The target is a bacterial KTSC domain-containing protein: MYMNRIPVSSSNLASVGYDPGTQSLEVEFLHGGIYRYSGVPSSIYDGLMAADSHGTYFDRYVKKAGYSYQKIR

The starting antibody Fv, numbered sequentially along its heavy (HC) and light (LC) chains, is: VH: EVQLVQSGAEVKKPGASVKVSCKASGYTLTHDNIHWVRQAPGQGLEWIGGILTVDGTTKYRRKFQGRVTMTADTSTSTVYMELSSLRSEDTAVYYCTRLRVLQGHPVLAYWGQGTLVTVSS VL: DVQVTQSPSSLSASVGDRVTITCRSSQSISSSSYNNYFSWYLHKPGKAPQLLIYGVSNRASGVPDRFSGSGSGTDFTLTISSLQPEDFATYYCLQFTKKTKTFGQGTKVEIK

Here is the predicted structure of the unmutated complex.
């Protein structure tokens, strides 16, 4: 699987990537670490990338939503 | 295969309100970013605002603050835009559209068919 | 709010002509690290707007290669290399920022 992450302007997130085929969301944090979230609908990714605050949207709709995740770096 | 189907044309008098609906078919509106854009006769496209369907969070263009309200009913996969204190210059075709992100770029990719709102005395 | 100035407001052209439409934004767009994005739409009477170009220069699915986009900073261009009968429409640029989504005023492309 190939996933490009796009840099974002955020106080917490450095970059975000998404693979709709596997429904996988990758998030790189500014303070370190890259995490992969599983089973994330494309509509959540769309909302994250279009949000006024990427960090606030991520905390509310990805982190709080309880998706399985794994630190991958 | 997302389709956005809007409510029919409306004729209103100045000072009234109009509420336009936008129903998604082909999928369930759960975590979507729906926007509204209008076009007055002889004018260009104008963004009005948007709503996150998951919790109803809205953002409106400043020009419409205080006159526009957007809501979502996820149980019926429908979003609504209500515009109050109508004036003749609010005569327009109103579109709902779904924001998508293509290779990291947000776009307005799926559009409803439009709803003509006519404001006349 | 961000202002986007589109020119020309209208033009007359023949089938086969090269057409160039420009947009200038009051707020600079950076492709390297910011969530500022630029796209182009086609709009015909009685139909919904249609996405043509996203991310300055990427053609949307099904858009013919005669359509191309370019630009950076504050200046952006849509080019139709050889105008076809189905291309007579009004064209709009759109700038996404964190706070707003701002369309250009539109360019009506008419048959000469």

Every structure and every effect on binding described here comes from computation, not from experiment.

The first variant alters CDR-H2 with HC Leu52→His and HC Asp55→Arg. The leucine rests against target Tyr57, while the aspartate salt-bridges target Arg60 and hydrogen-bonds to target Tyr61. Introducing the pair decreases predicted affinity, so the starting design remains the running best. Neither new side chain can be placed reliably. An arginine facing Arg60 could be repelled, and histidine may suit the tyrosine less well than leucine, but the two effects cannot be separated.

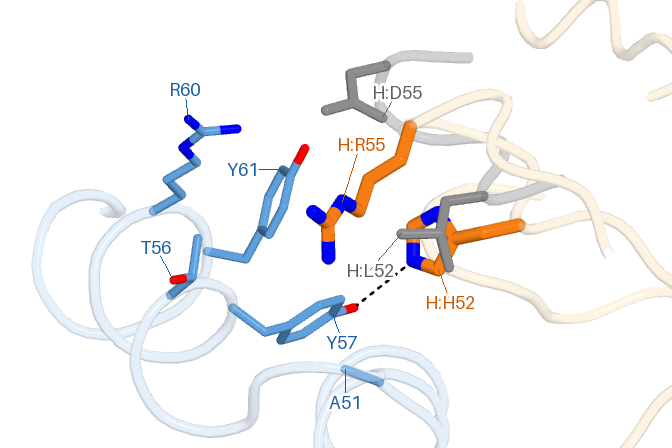
HC Leu52→His and Asp55→Arg near target Tyr57, Arg60 and Tyr61, with old side chains gray, new ones orange and target residues blue. In every panel, a dashed line is a polar contact in that particular model; only those that persist from model to model count as bonds in the text.

Next come HC Val54→Ile in CDR-H2 and LC Asn35→Leu in CDR-L1. The valine leans on target Tyr61, and the asparagine grazes target Ser9 and His54. When both are introduced, predicted binding is essentially unchanged, and neither is kept. The modelled pose is too uncertain to say why.

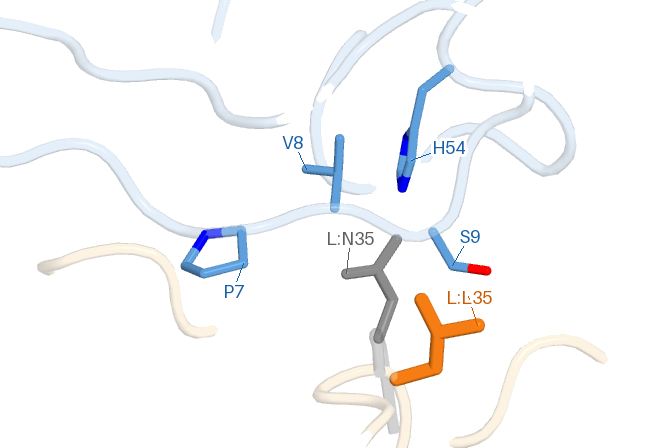
LC Asn35→Leu near target Pro7, Val8, Ser9 and His54.

HC His31→Phe replaces a CDR-H1 ring that lies against target Ser43 and Ile44. It yields a binder expected to grip about as firmly as the running best, and is set aside. Phenylalanine preserves both contacts and reaches target Tyr61, apparently too small a difference to matter alone.

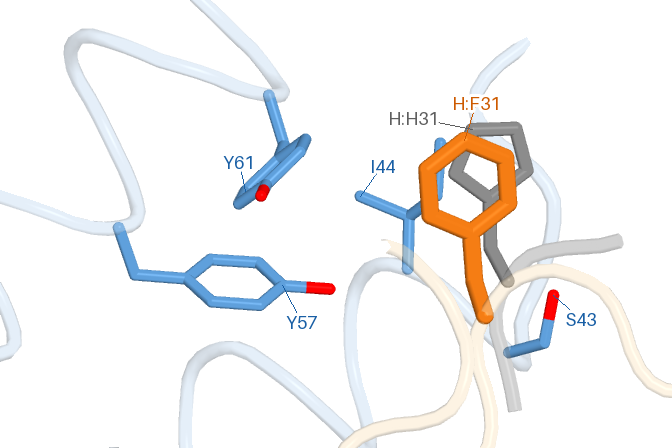
HC His31→Phe with target Ser43, Ile44, Tyr57 and Tyr61.

HC Leu52→Met puts a longer, more flexible side chain where leucine meets target Tyr57. With this mutation, computed affinity stays put, and the leucine remains. Methionine touches target Gly47 as well as Tyr57, and LC Tyr34 picks up target Ile6, but the added contacts bring no evident benefit.

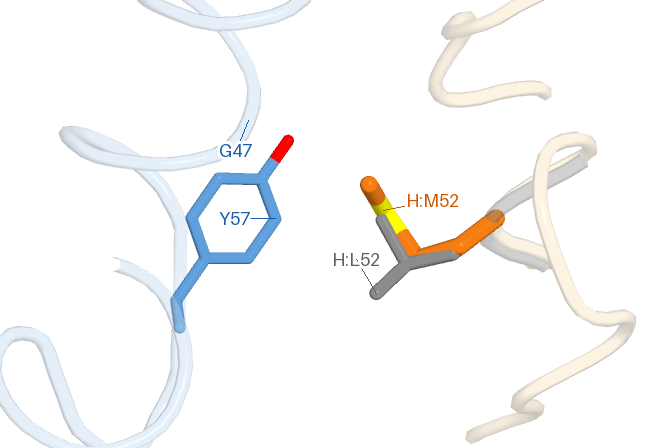
HC Leu52→Met beside target Gly47 and Tyr57.

HC Asp55→Gly is paired with LC Ser33→Asp in CDR-L1. The old aspartate engages target Arg60 and Tyr61, whereas the serine only brushes target Val8. If both are applied, predicted binding stays flat, and the starting design stands. Glycine gives up the salt bridge and hydrogen bond, the new aspartate finds no lasting partner, and LC Tyr34 settles against target Val8. The lost polar bonds may be worth little, though compensation from the light chain is also possible.

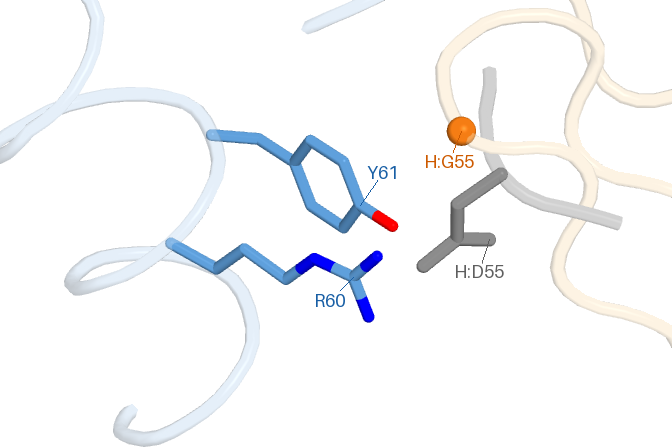
HC Asp55→Gly near target Arg60 and Tyr61.

HC Pro106→Phe changes a CDR-H3 residue that has no consistent contact with the target. As modelled, it greatly enhances binding and becomes the running best. The phenyl ring lies on the target's helical Met49 and Ala50, and burying this nonpolar patch probably explains the gain. Removing proline may also let the loop adjust: HC Leu99 leaves target Ala50, while LC Lys98 trades a hydrogen bond to the backbone of target Ser9 for one to target His54.

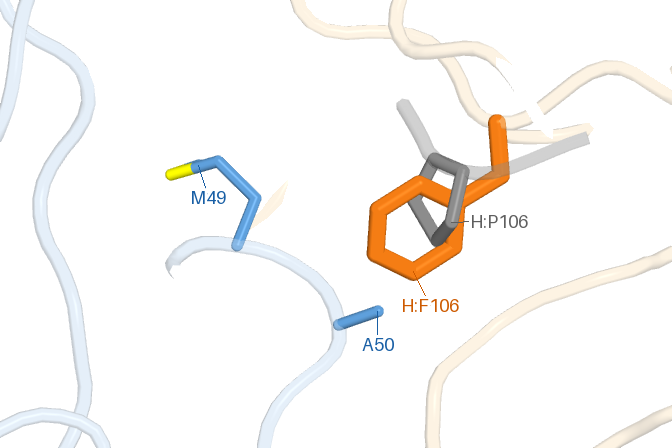
HC Pro106→Phe with target Met49 and Ala50.

LC Lys98→Tyr replaces that CDR-L3 lysine, which now hydrogen-bonds to target His54 and the backbone of target Ala51. Introducing it lowers predicted affinity, so the lysine stays. Tyrosine still bonds to His54, bonds to the backbone of target Met49, and lies against target Met49, Ala50 and His54, while HC His31 loses target Ser43. Such ample contacts do not readily explain the decline; perhaps the site prefers a charged, flexible donor.

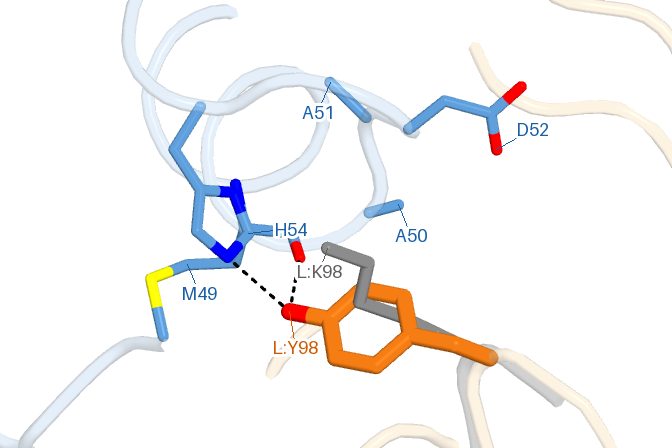
LC Lys98→Tyr among target Met49, Ala50, Ala51, Asp52 and His54.

HC Val101→Ile and HC Phe106→His both fall in CDR-H3. The valine nestles against target Tyr45, Asp46 and Met49, its backbone hydrogen-bonded to Asp46, and the phenylalanine covers target Met49 and Ala50. When these mutations enter the running best, predicted binding is severely weakened, and both are dropped. No dependable pose emerges. A polar ring probably suits the nonpolar patch poorly, and isoleucine may crowd the valine's niche, but either could dominate.

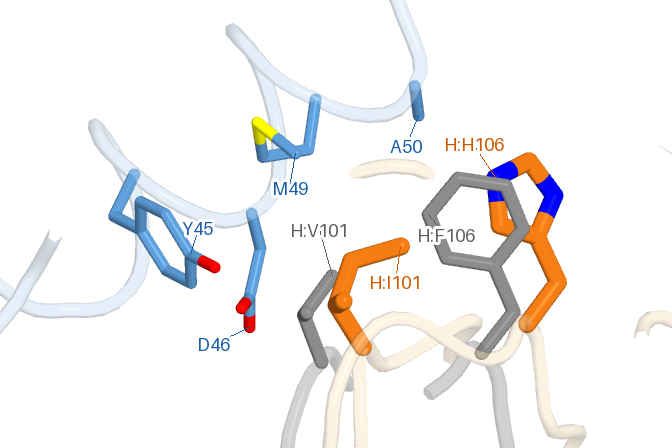
HC Val101→Ile and Phe106→His with target Tyr45, Asp46, Met49 and Ala50.

HC Val101→His replaces the same valine, this time alongside LC Ser33→Ile, at a serine that now skims target Pro7. The combination yields a binder predicted to grip far less firmly, and it is discarded. The new contacts cannot be assigned with confidence. Both variants that replace HC Val101 are consistent with a snug site sized for valine, although neither changes it alone.

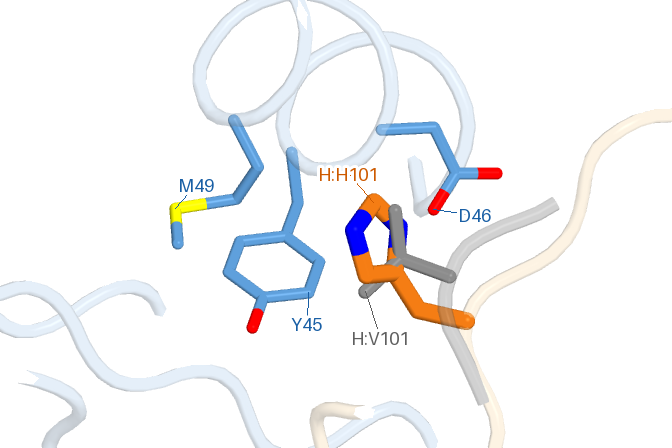
HC Val101→His near target Tyr45, Asp46 and Met49.

HC Arg98→Tyr sits at the base of CDR-H3, where the arginine makes only glancing contact with target Ser43. With this mutation, affinity is expected to decrease, so the arginine is retained. Tyrosine just reaches target Ser43 and Asp46 without settling on either. The likely cost is the loss of positive charge near that aspartate.

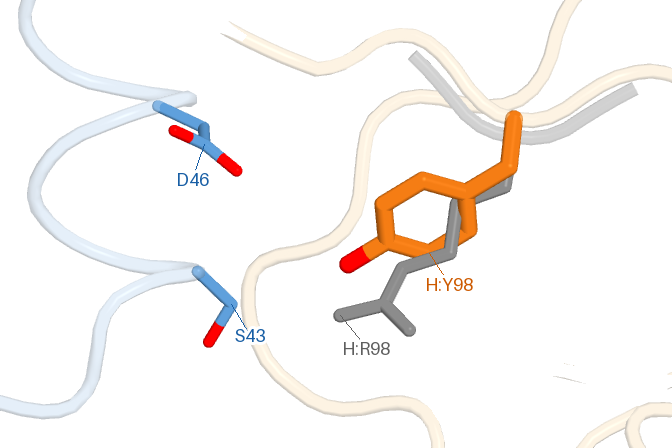
HC Arg98→Tyr near target Ser43 and Asp46.

LC Lys98→Met returns to the lysine that bonds to target His54 and the Ala51 backbone. If it is applied, computed binding goes down sharply, and the running best is unchanged. Methionine only brushes target Met49, Ala50 and Ala51, and a new contact between LC Tyr34 and target Val8 does not compensate. Hydrogen bonding seems important here: tyrosine, which can still donate, costs less than methionine, which cannot.

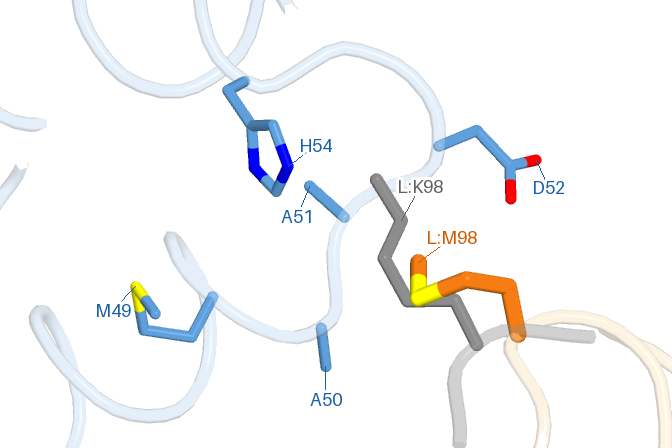
LC Lys98→Met among target Met49, Ala50, Ala51, Asp52 and His54.

HC His31→Phe and HC Leu52→Met are now tried together. In the running best, the histidine touches target Ser43, Ile44 and Tyr61, and the leucine touches target Tyr57. The modelled pair appears to enhance binding, and both are carried forward. Phenylalanine keeps the histidine's partners and methionine adds target Gly47 and Ala51, although HC Asp55 loses its hydrogen bond to target Tyr61. Broader nonpolar burial is a plausible reason. Each mutation was neutral in the starting design, so the gain may depend on their pairing, on HC Phe106, or on both.

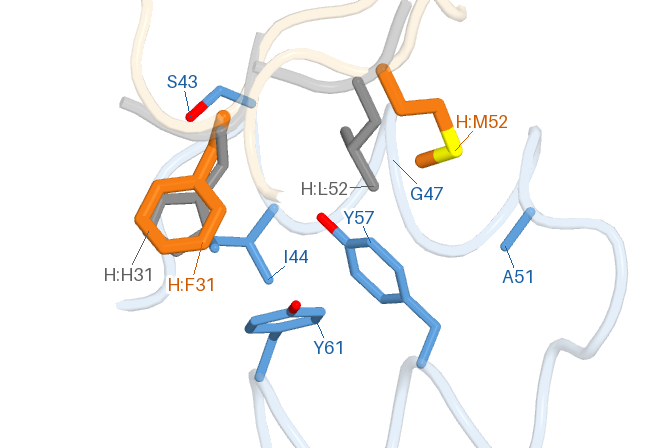
HC His31→Phe and Leu52→Met with target Ser43, Ile44, Gly47, Ala51, Tyr57 and Tyr61.

HC Phe106→Leu exchanges the ring on target Met49 and Ala50 for a branched aliphatic group. Introducing it decreases predicted affinity, and phenylalanine is kept. Leucine contacts the same residues, which suggests that hydrophobicity alone is not enough and that the broad, flat ring covers them more fully.

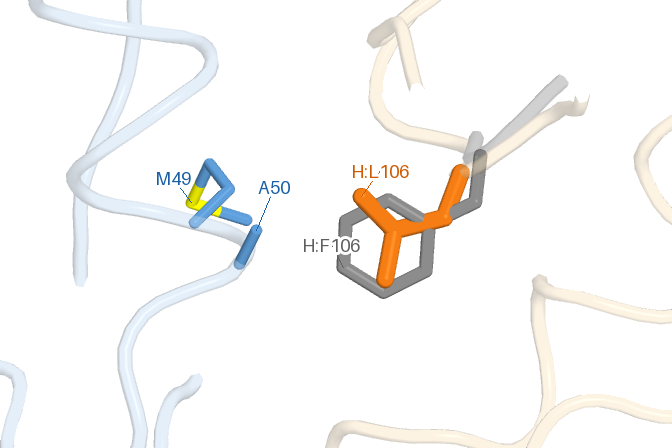
HC Phe106→Leu with target Met49 and Ala50.

HC Asp32→Leu in CDR-H1 and HC His105→Asn in CDR-H3 change residues with no persistent target contact. When they are introduced, predicted binding improves, and this variant becomes the running best. Leucine merely grazes target Ser43, and asparagine stays out of contact. Nearby, however, HC Arg98 gains a salt bridge to target Asp46, and HC Arg100 now packs against that same residue. Removing the binder's aspartate may free the arginines to engage the target's, though the asparagine could also contribute by reshaping the loop.

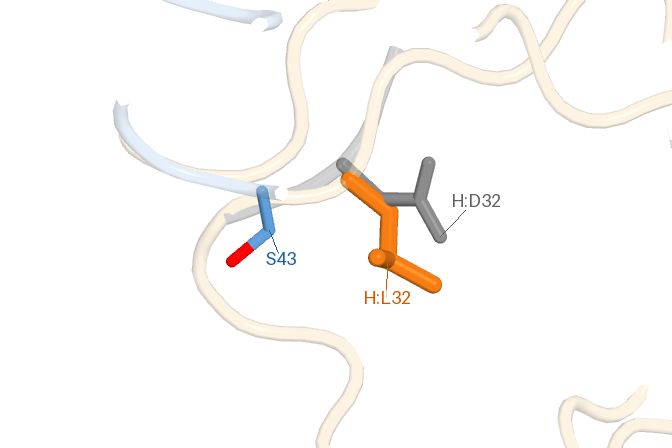
HC Asp32→Leu near target Ser43.

HC Phe31→Met comes with HC Arg100→His in CDR-H3. The phenylalanine lies against target Ser43, Ile44 and Tyr61, and the arginine rests on and salt-bridges target Asp46. The result is a binder predicted to grip much less firmly, and neither mutation is kept. Methionine retains the ring's partners, but histidine offers Asp46 only a hydrogen bond. The lost salt bridge is the likelier cause, although the variant does not isolate it.

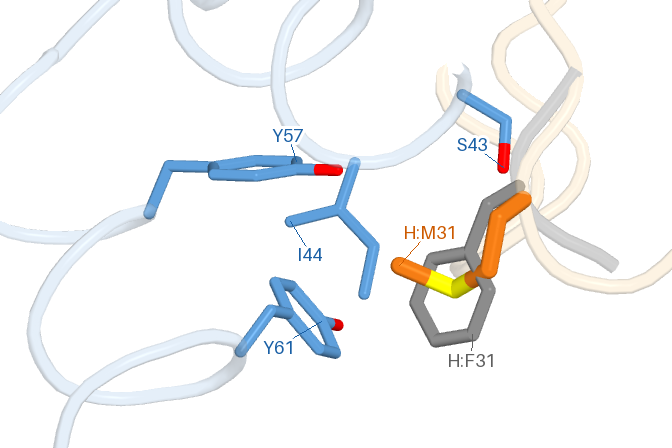
HC Phe31→Met with target Ser43, Ile44, Tyr57 and Tyr61.

The best design overall carries HC His31→Phe, Asp32→Leu, Leu52→Met, His105→Asn and Pro106→Phe with an unchanged light chain, and is predicted to bind far better than the start. Its sequence is: VH: EVQLVQSGAEVKKPGASVKVSCKASGYTLTFLNIHWVRQAPGQGLEWIGGIMTVDGTTKYRRKFQGRVTMTADTSTSTVYMELSSLRSEDTAVYYCTRLRVLQGNFVLAYWGQGTLVTVSS VL: DVQVTQSPSSLSASVGDRVTITCRSSQSISSSSYNNYFSWYLHKPGKAPQLLIYGVSNRASGVPDRFSGSGSGTDFTLTISSLQPEDFATYYCLQFTKKTKTFGQGTKVEIK

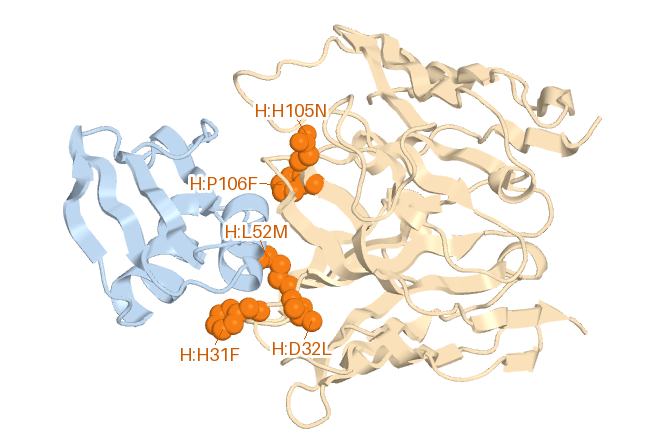
The final complex, with the target pale blue, the binder pale orange and side chains that differ from the start as orange spheres.

The predictions favor a binder that covers the target's helical face with nonpolar side chains and meets its aspartates with positive charge. In the confidently modelled final interface, an aromatic ring at HC 106 covers target Met49 and Ala50, and compact HC Val101 fits against target Tyr45, Asp46 and Met49. HC Phe31, Met52 and Val54 extend the packing toward target Ile44, Tyr57 and Tyr61. HC Arg98 and Arg100 converge on target Asp46, HC Lys59 pairs with target Asp52, and LC Lys98 hydrogen-bonds to target His54 and the Ala51 backbone.

The same predictions argue against a smaller side chain at HC 106 and against giving up HC Arg98 or LC Lys98. Less directly, since the evidence comes from paired mutations, they also disfavor a polar ring at HC 106, added bulk at HC 101, loss of HC Arg100, an acid at HC 32 and a positive charge facing target Arg60.